Our target was the ribonuclease VapC, with this sequence: MILIDSSAWIEFLRDTGSPTCERVSAILDSEVAVCDAIRMEVLAGARDENHLVSLRRLLARGVLLPTTPAHYEDAAALYRRCRRNGETVRKLIDCLIAAHAISEGIPVLHADEDFETLARHTALTIAR

We began from a 73-residue minibinder: SERRRELEKLLTRLNVKAIRLAEKIWVAKEIVKENPGSDSPEVREAKEAIKVLSKEYNKTEAKVKEVMEELAQ

A model of the two together, with the target as the first chain:
């Protein structure tokens, strides 16, 4: 199972032809994970109500990873770990997404450098 | 069942198609909106794209509705 970050969803849905876009296409019929942070970021990008409805239907097919207070505490620890190693994750929400991936023991598919930063200093693995 | 799995895969691909069409339609509408009264080749192309893509969007959403109704049985 793979956790698809919103950055990878956006590449795929824009049909950019990037390596990330191709990777999402290859796994889309498989079981993919979703958390509410990713759902929030994807739905926030909806252009209109019809677009929003279709995005909701698409994401509803993913395996929902419920977010708990422990995930938020873990995200803070991941942020601090990167900073102690001289790197700052740009978005705290990416630390929350990484906390989900680490707790489930699954890799993240992404198009955002924050996840490469996290992978260098934490247990996060990247789907290549 | 195998039929339900196939319908769910189809629904996923139809949703992706609908999302991509909606984005393309929105982009074309922005071109027209930002160039009011223009008759440039770019604006004419955007207006034609809106017409063609909207027809395809409506067909796609009609198929989504059919698949969702079958899955609900």
């Amino acid at each position: 199972m793979i956790l698809i970050d919103s950055s990878a969803w956006i590449e795929f849905l824009r049909d950019t032809g990037s390596p990330t876009c191709e990777r999402v296409s290859a796994i889309l019929d498989s079981e993919v994970a979703v958390c509410d942070a990713i759902r929030m970021e994807v739905l926030a990008g909806a252009r209109d109500e019809n677009h929003l409805v279709s995005l909701r239907r698409l994401l509803a097919r993913g395996v929902l990873l419920p977010t708990t207070p422990a995930h938020y505490e873990d995200a803070a620890a991941l942020y601090r770990r990167c900073r102690r190693n001289g790197e700052t994750v740009r978005k705290l929400i990416d630390c929350l997404i990484a906390a989900h991936a680490i707790s489930e023991g699954i890799p993240v598919l992404h198009a955002d450098e924050d996840f490469e930063t996290l992978a260098r200093h934490t247990a996060l693995t990247i789907a290549r | 069942s195998e039929r339900r799995r196939e319908l769910e895969k189809l629904l996923t691909r139809l949703n992706v198609k609908a999302i991509r069409l909606a984005e393309k339609i929105w982009v074309a509408k922005e071109i027209v909106k930002e160039n009011p009264g223009s008759d440039s080749p770019e604006v004419r192309e955007a207006k034609e794209a809106i017409k063609v893509l909207s027809k395809e969007y409506n067909k796609t959403e009609a198929k989504v509705k059919e698949v969702m109704e079958e899955l609900a049985q």

Every structure and binding effect here was predicted by computer; none was measured in a laboratory.

The binder's first helix made most of the contacts. Its V16 and I19 lay on a hydrophobic patch formed by the target's F12, L13, L55 and L58. Around them, binder E8, R13, R20 and E23 formed salt bridges with target R61, D29, D15 and R47, respectively. The second helix ran past target N50, S54 and R57.

## Round 1: E61A

On the binder's second helix, E61 had hydrogen-bonded to target S54 and paired with target R57. With alanine there, predicted binding was about the same. Both contacts vanished, suggesting that they had contributed little.

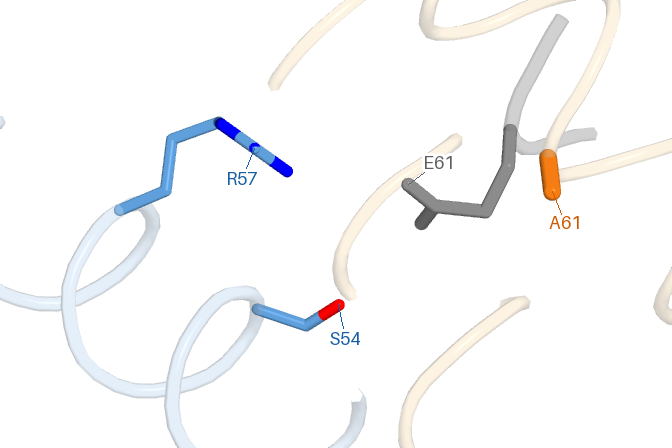
E61A beside target S54 and R57, with the old side chain gray, the new one orange and target residues blue. The close-ups each come from a single predicted structure, whose polar contacts are dashed; the text counts only contacts that most of the models share.

## Round 2: I19Y

Tyrosine replaced the binder's I19, which had nestled among target L13, H51, S54, L55 and L58. Predicted binding hardly moved. The ring lost L58, while binder E23 and W26 gained contacts with target H51, perhaps in compensation.

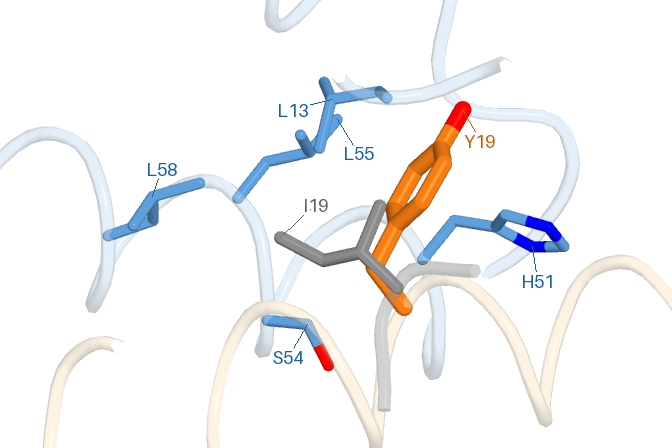
I19Y among target L13, H51, S54, L55 and L58.

## Round 3: I19F

Next, the same isoleucine on the hydrophobic patch became phenylalanine. Again, predicted binding held level. This ring touched target L13, H51 and L55 but missed S54 and L58. Tyrosine's hydroxyl had apparently mattered little, and isoleucine stayed.

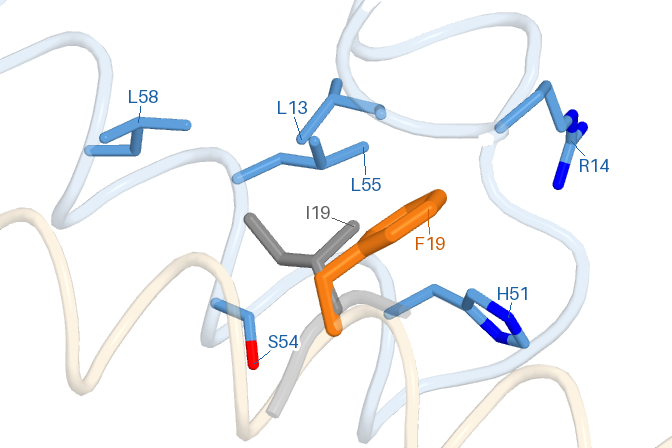
I19F among target L13, H51, S54, L55 and L58.

## Round 4: E8K/E23D/Y57L

Binder E8 and E23 had paired with target R61 and R47, and binder Y57 had leaned on target N50. Together, the edits left predicted binding essentially unchanged. The aspartate preserved the bridge to R47, the lysine only grazed R61, and the leucine made no lasting contact. The lost interactions seemed dispensable in this combination.

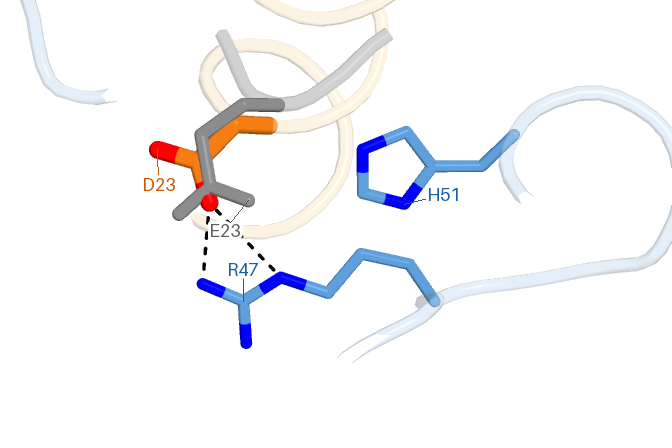
E23D beside target R47 and H51.

## Round 5: E61N

Back on the second helix, asparagine replaced the glutamate that had reached target S54 and R57. There was no real shift in predicted binding. Like alanine, asparagine held neither contact, a second hint that this salt bridge was optional.

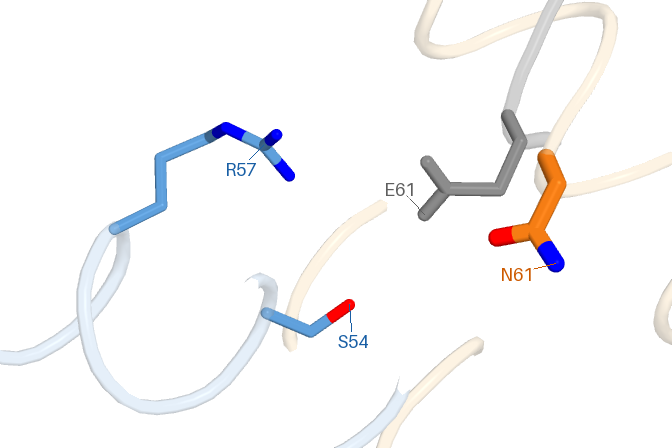
E61N near target S54 and R57.

## Round 6: R13H/A18S/W26H

Binder R13 had touched target S25 and L28 and paired with D29; binder A18 had skimmed target S54, and binder W26 had rested on target R47. Predicted binding stayed about where it was. The binder's H13 now hydrogen-bonded to D29 and its H26 still met R47, plausibly adequate substitutes. The starting sequence remained the working design.

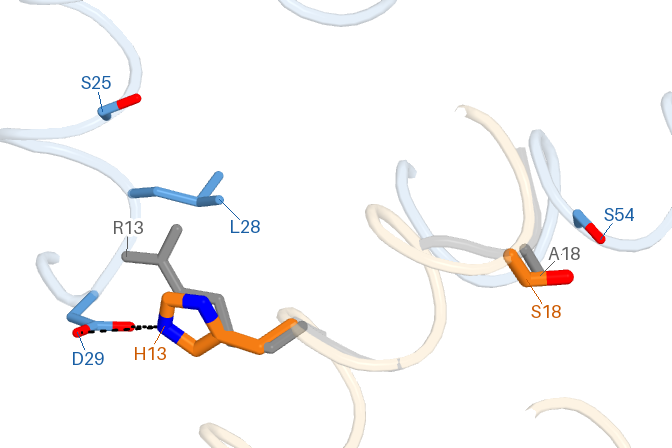
R13H and A18S with target S25, L28, D29 and S54.

## Round 7: N15D

The binder's N15 had lain against target R57 and hydrogen-bonded to it. Aspartate made predicted binding stronger, and N15D entered the working design. The new side chain formed salt bridges with target R57 and R61. A negative charge beside these arginines, with little change in shape, probably explained the gain.

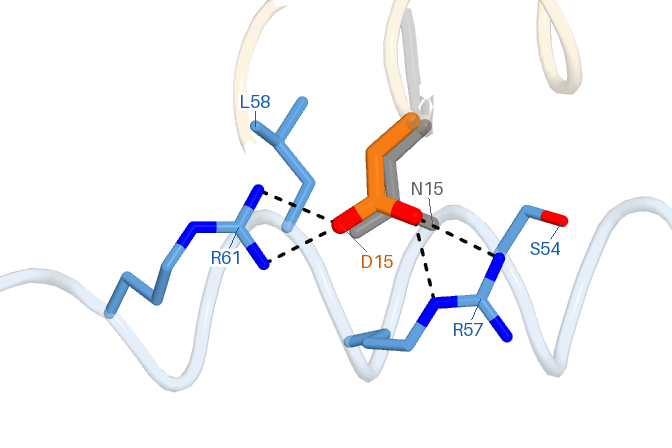
N15D beside target S54, R57, L58 and R61.

## Round 8: R20V

Binder R20 had hydrogen-bonded to the backbone of target F12 and paired with the target's own D15. With valine, predicted binding was weaker, so arginine stayed. Valine touched target L13 and D15 but could supply neither polar interaction, and a new bridge from binder K24 to target D15 apparently fell short.

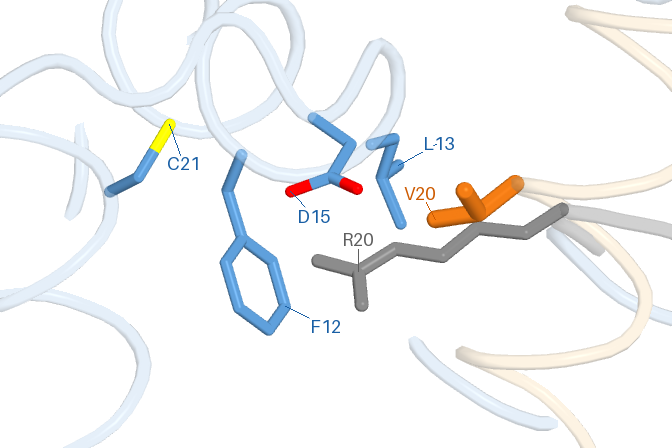
R20V near target F12, L13, D15 and C21.

## Round 9: I19V

This edit trimmed one carbon from binder I19, amid target L13, H51, S54, L55 and L58. Stronger predicted binding followed, and valine was carried forward. It kept all those neighbors except H51, while binder A22, E23 and W26 gained contacts with target N50, H51 and D48, respectively. The smaller side chain may have let the helix settle more snugly.

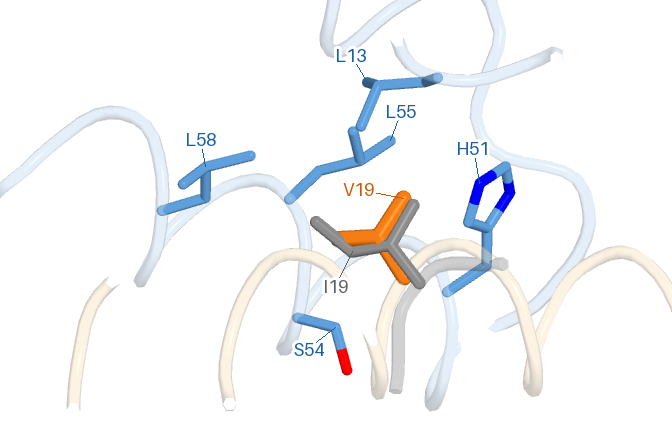
I19V among target L13, H51, S54, L55 and L58.

## Round 10: D15S/Y57F/V64I

In the working design, binder D15 paired with target R57 and touched L58. Binder Y57 met target N50 and hydrogen-bonded to S54, and binder V64 lay against target R57. The combination strengthened predicted binding, and all three edits were kept.

Serine retained L58, phenylalanine N50 and isoleucine R57. The aspartate's bridge and the tyrosine's hydrogen bond disappeared, while binder E8 regained its bridge to target R61. These contacts did not readily explain the gain, and no single edit could be credited.

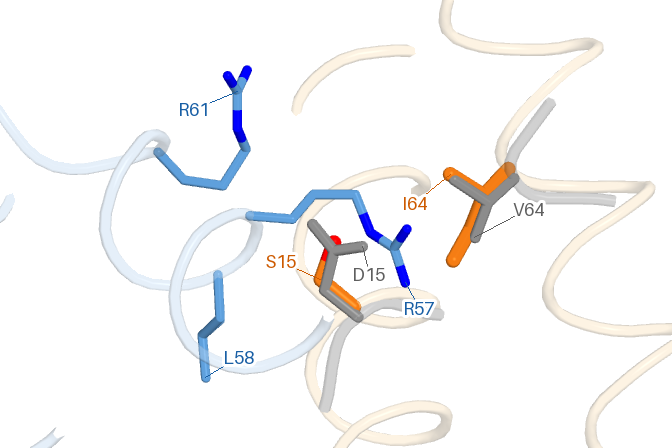
D15S and V64I with target R57, L58 and R61.

## Round 11: K17A/V19Y/W26Y

Binder K17 had no lasting target contact, V19 occupied the hydrophobic patch, and W26 rested on target R47 and D48. Predicted binding became far weaker, and the edits were dropped. Both tyrosines touched target H51, with binder Y19 losing target L58 and binder Y26 losing target D48. Bulk at position 19 was a suspect, but three residues changed, and tyrosine had matched isoleucine earlier.

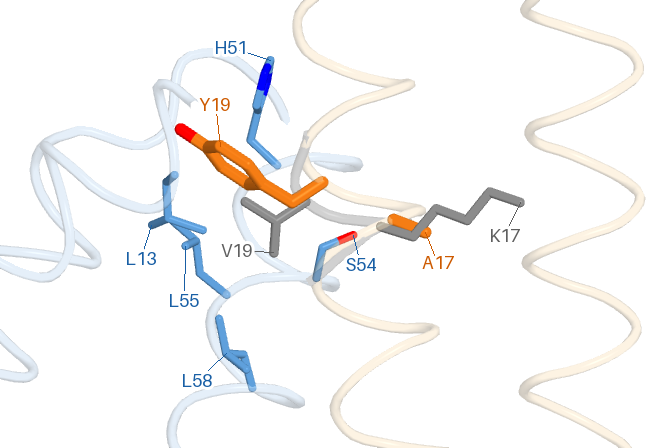
V19Y and K17A with target L13, H51, S54, L55 and L58.

## Round 12: S15A

Binder S15, lying against target L58, lost its hydroxyl. Predicted binding was much the same. Alanine made the same contact, so the hydroxyl seemed to add little. The working design kept serine.

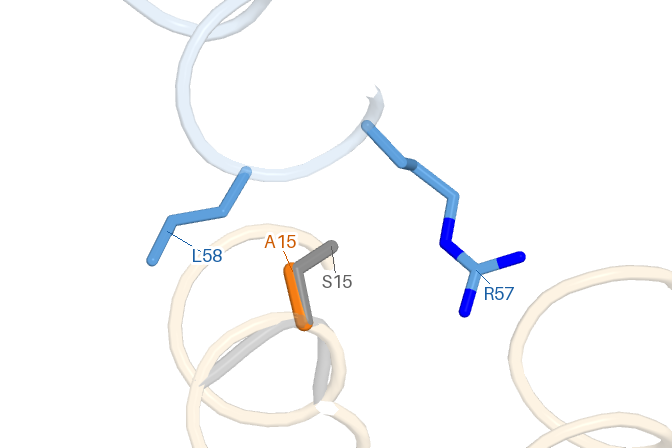
S15A beside target R57 and L58.

## Round 13: R13F

Phenylalanine replaced binder R13, the salt-bridge partner of target D29. The swap made little difference to predicted binding and was not adopted. The ring found no stable partner, suggesting that the bridge carried little weight.

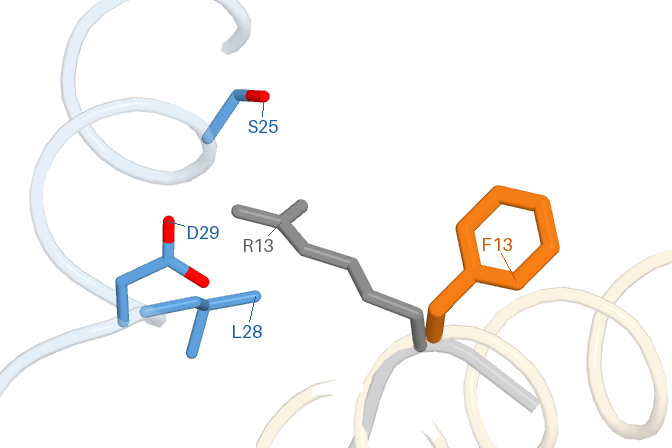
R13F near target S25, L28 and D29.

## Round 14: L11S/R20D/I64T

Binder L11 had touched target R61, and binder I64 target R57. Binder R20 had paired with target D15 and hydrogen-bonded to the backbone of target F12 and L13. The result was far weaker predicted binding, and the working design stood.

Threonine still reached R57, but serine and aspartate lost touch with the target. Removing arginine's bonds and putting an acid near target D15 probably hurt, consistent with R20V, although this round did not isolate that edit.

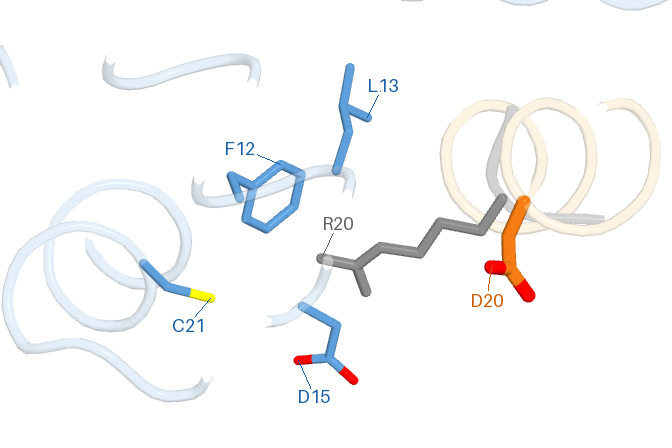
R20D near target F12, L13, D15 and C21.

## Round 15: R13E

This edit reversed the charge of binder R13, still paired with target D29. Predicted binding remained roughly level, and arginine was retained. Glutamate made no persistent contact, perhaps because a side chain here could turn toward solvent.

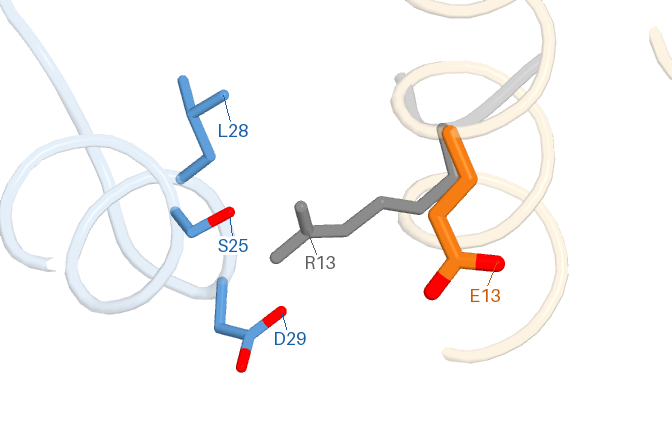
R13E near target S25, L28 and D29.

## Round 16: V19W

Tryptophan replaced binder V19, which had sat against target L13, S54, L55 and L58. Predicted binding weakened sharply, so valine stayed. The ring exchanged target L58 for H51, and binder R20 no longer lay against target F12. It may have disturbed the close fit valine allowed; the smaller rings tolerated earlier had only had to match isoleucine, in a different background.

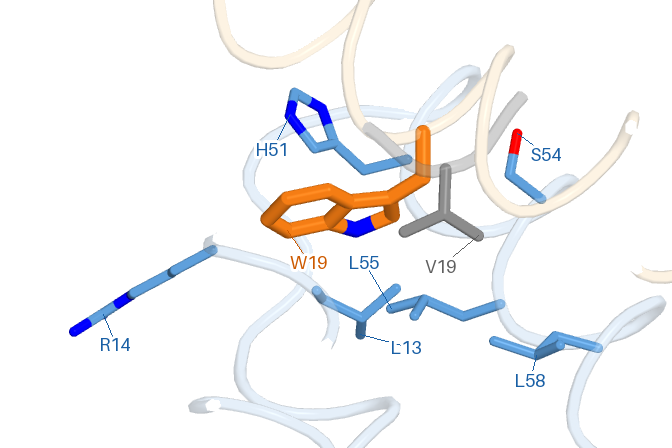
V19W among target L13, H51, S54, L55 and L58.

## What the target favored

The best design came from round 10 and carried N15S/I19V/Y57F/V64I relative to the start. Its predicted binding was far stronger than the starting design's, and its interface was modelled with confidence.

Here is its sequence: SERRRELEKLLTRLSVKAVRLAEKIWVAKEIVKENPGSDSPEVREAKEAIKVLSKEFNKTEAKIKEVMEELAQ

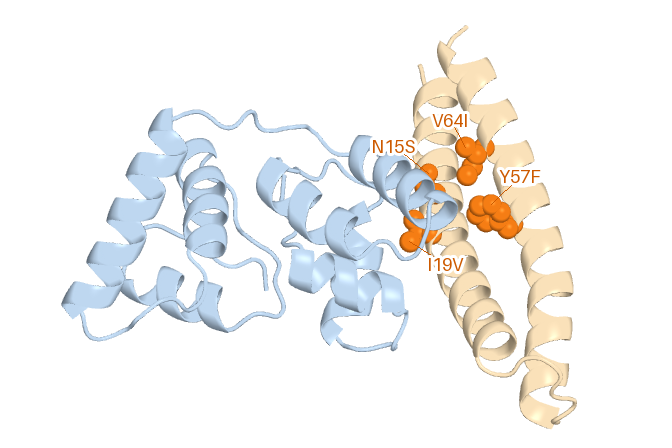
The final complex, with the target pale blue, the binder pale orange and side chains that differ from the start as orange spheres.

So what did VapC want from a binder? The predictions favored compact hydrophobic side chains on its F12, L13, L55 and L58 patch: valine at binder position 19, alongside V16, which was never varied. They also favored arginine at binder position 20, reaching both target D15 and the nearby backbone.

At binder position 15, aspartate beat asparagine, but the best combination used serine with binder F57 and I64, and alanine served about equally there. Binder E23 and W26 covered target R47, though neither was tested alone, while the salt bridges from binder positions 13 and 61 appeared optional. Above all, the predictions argued against giving up the binder's R20 or trading its V19 for a large aromatic ring.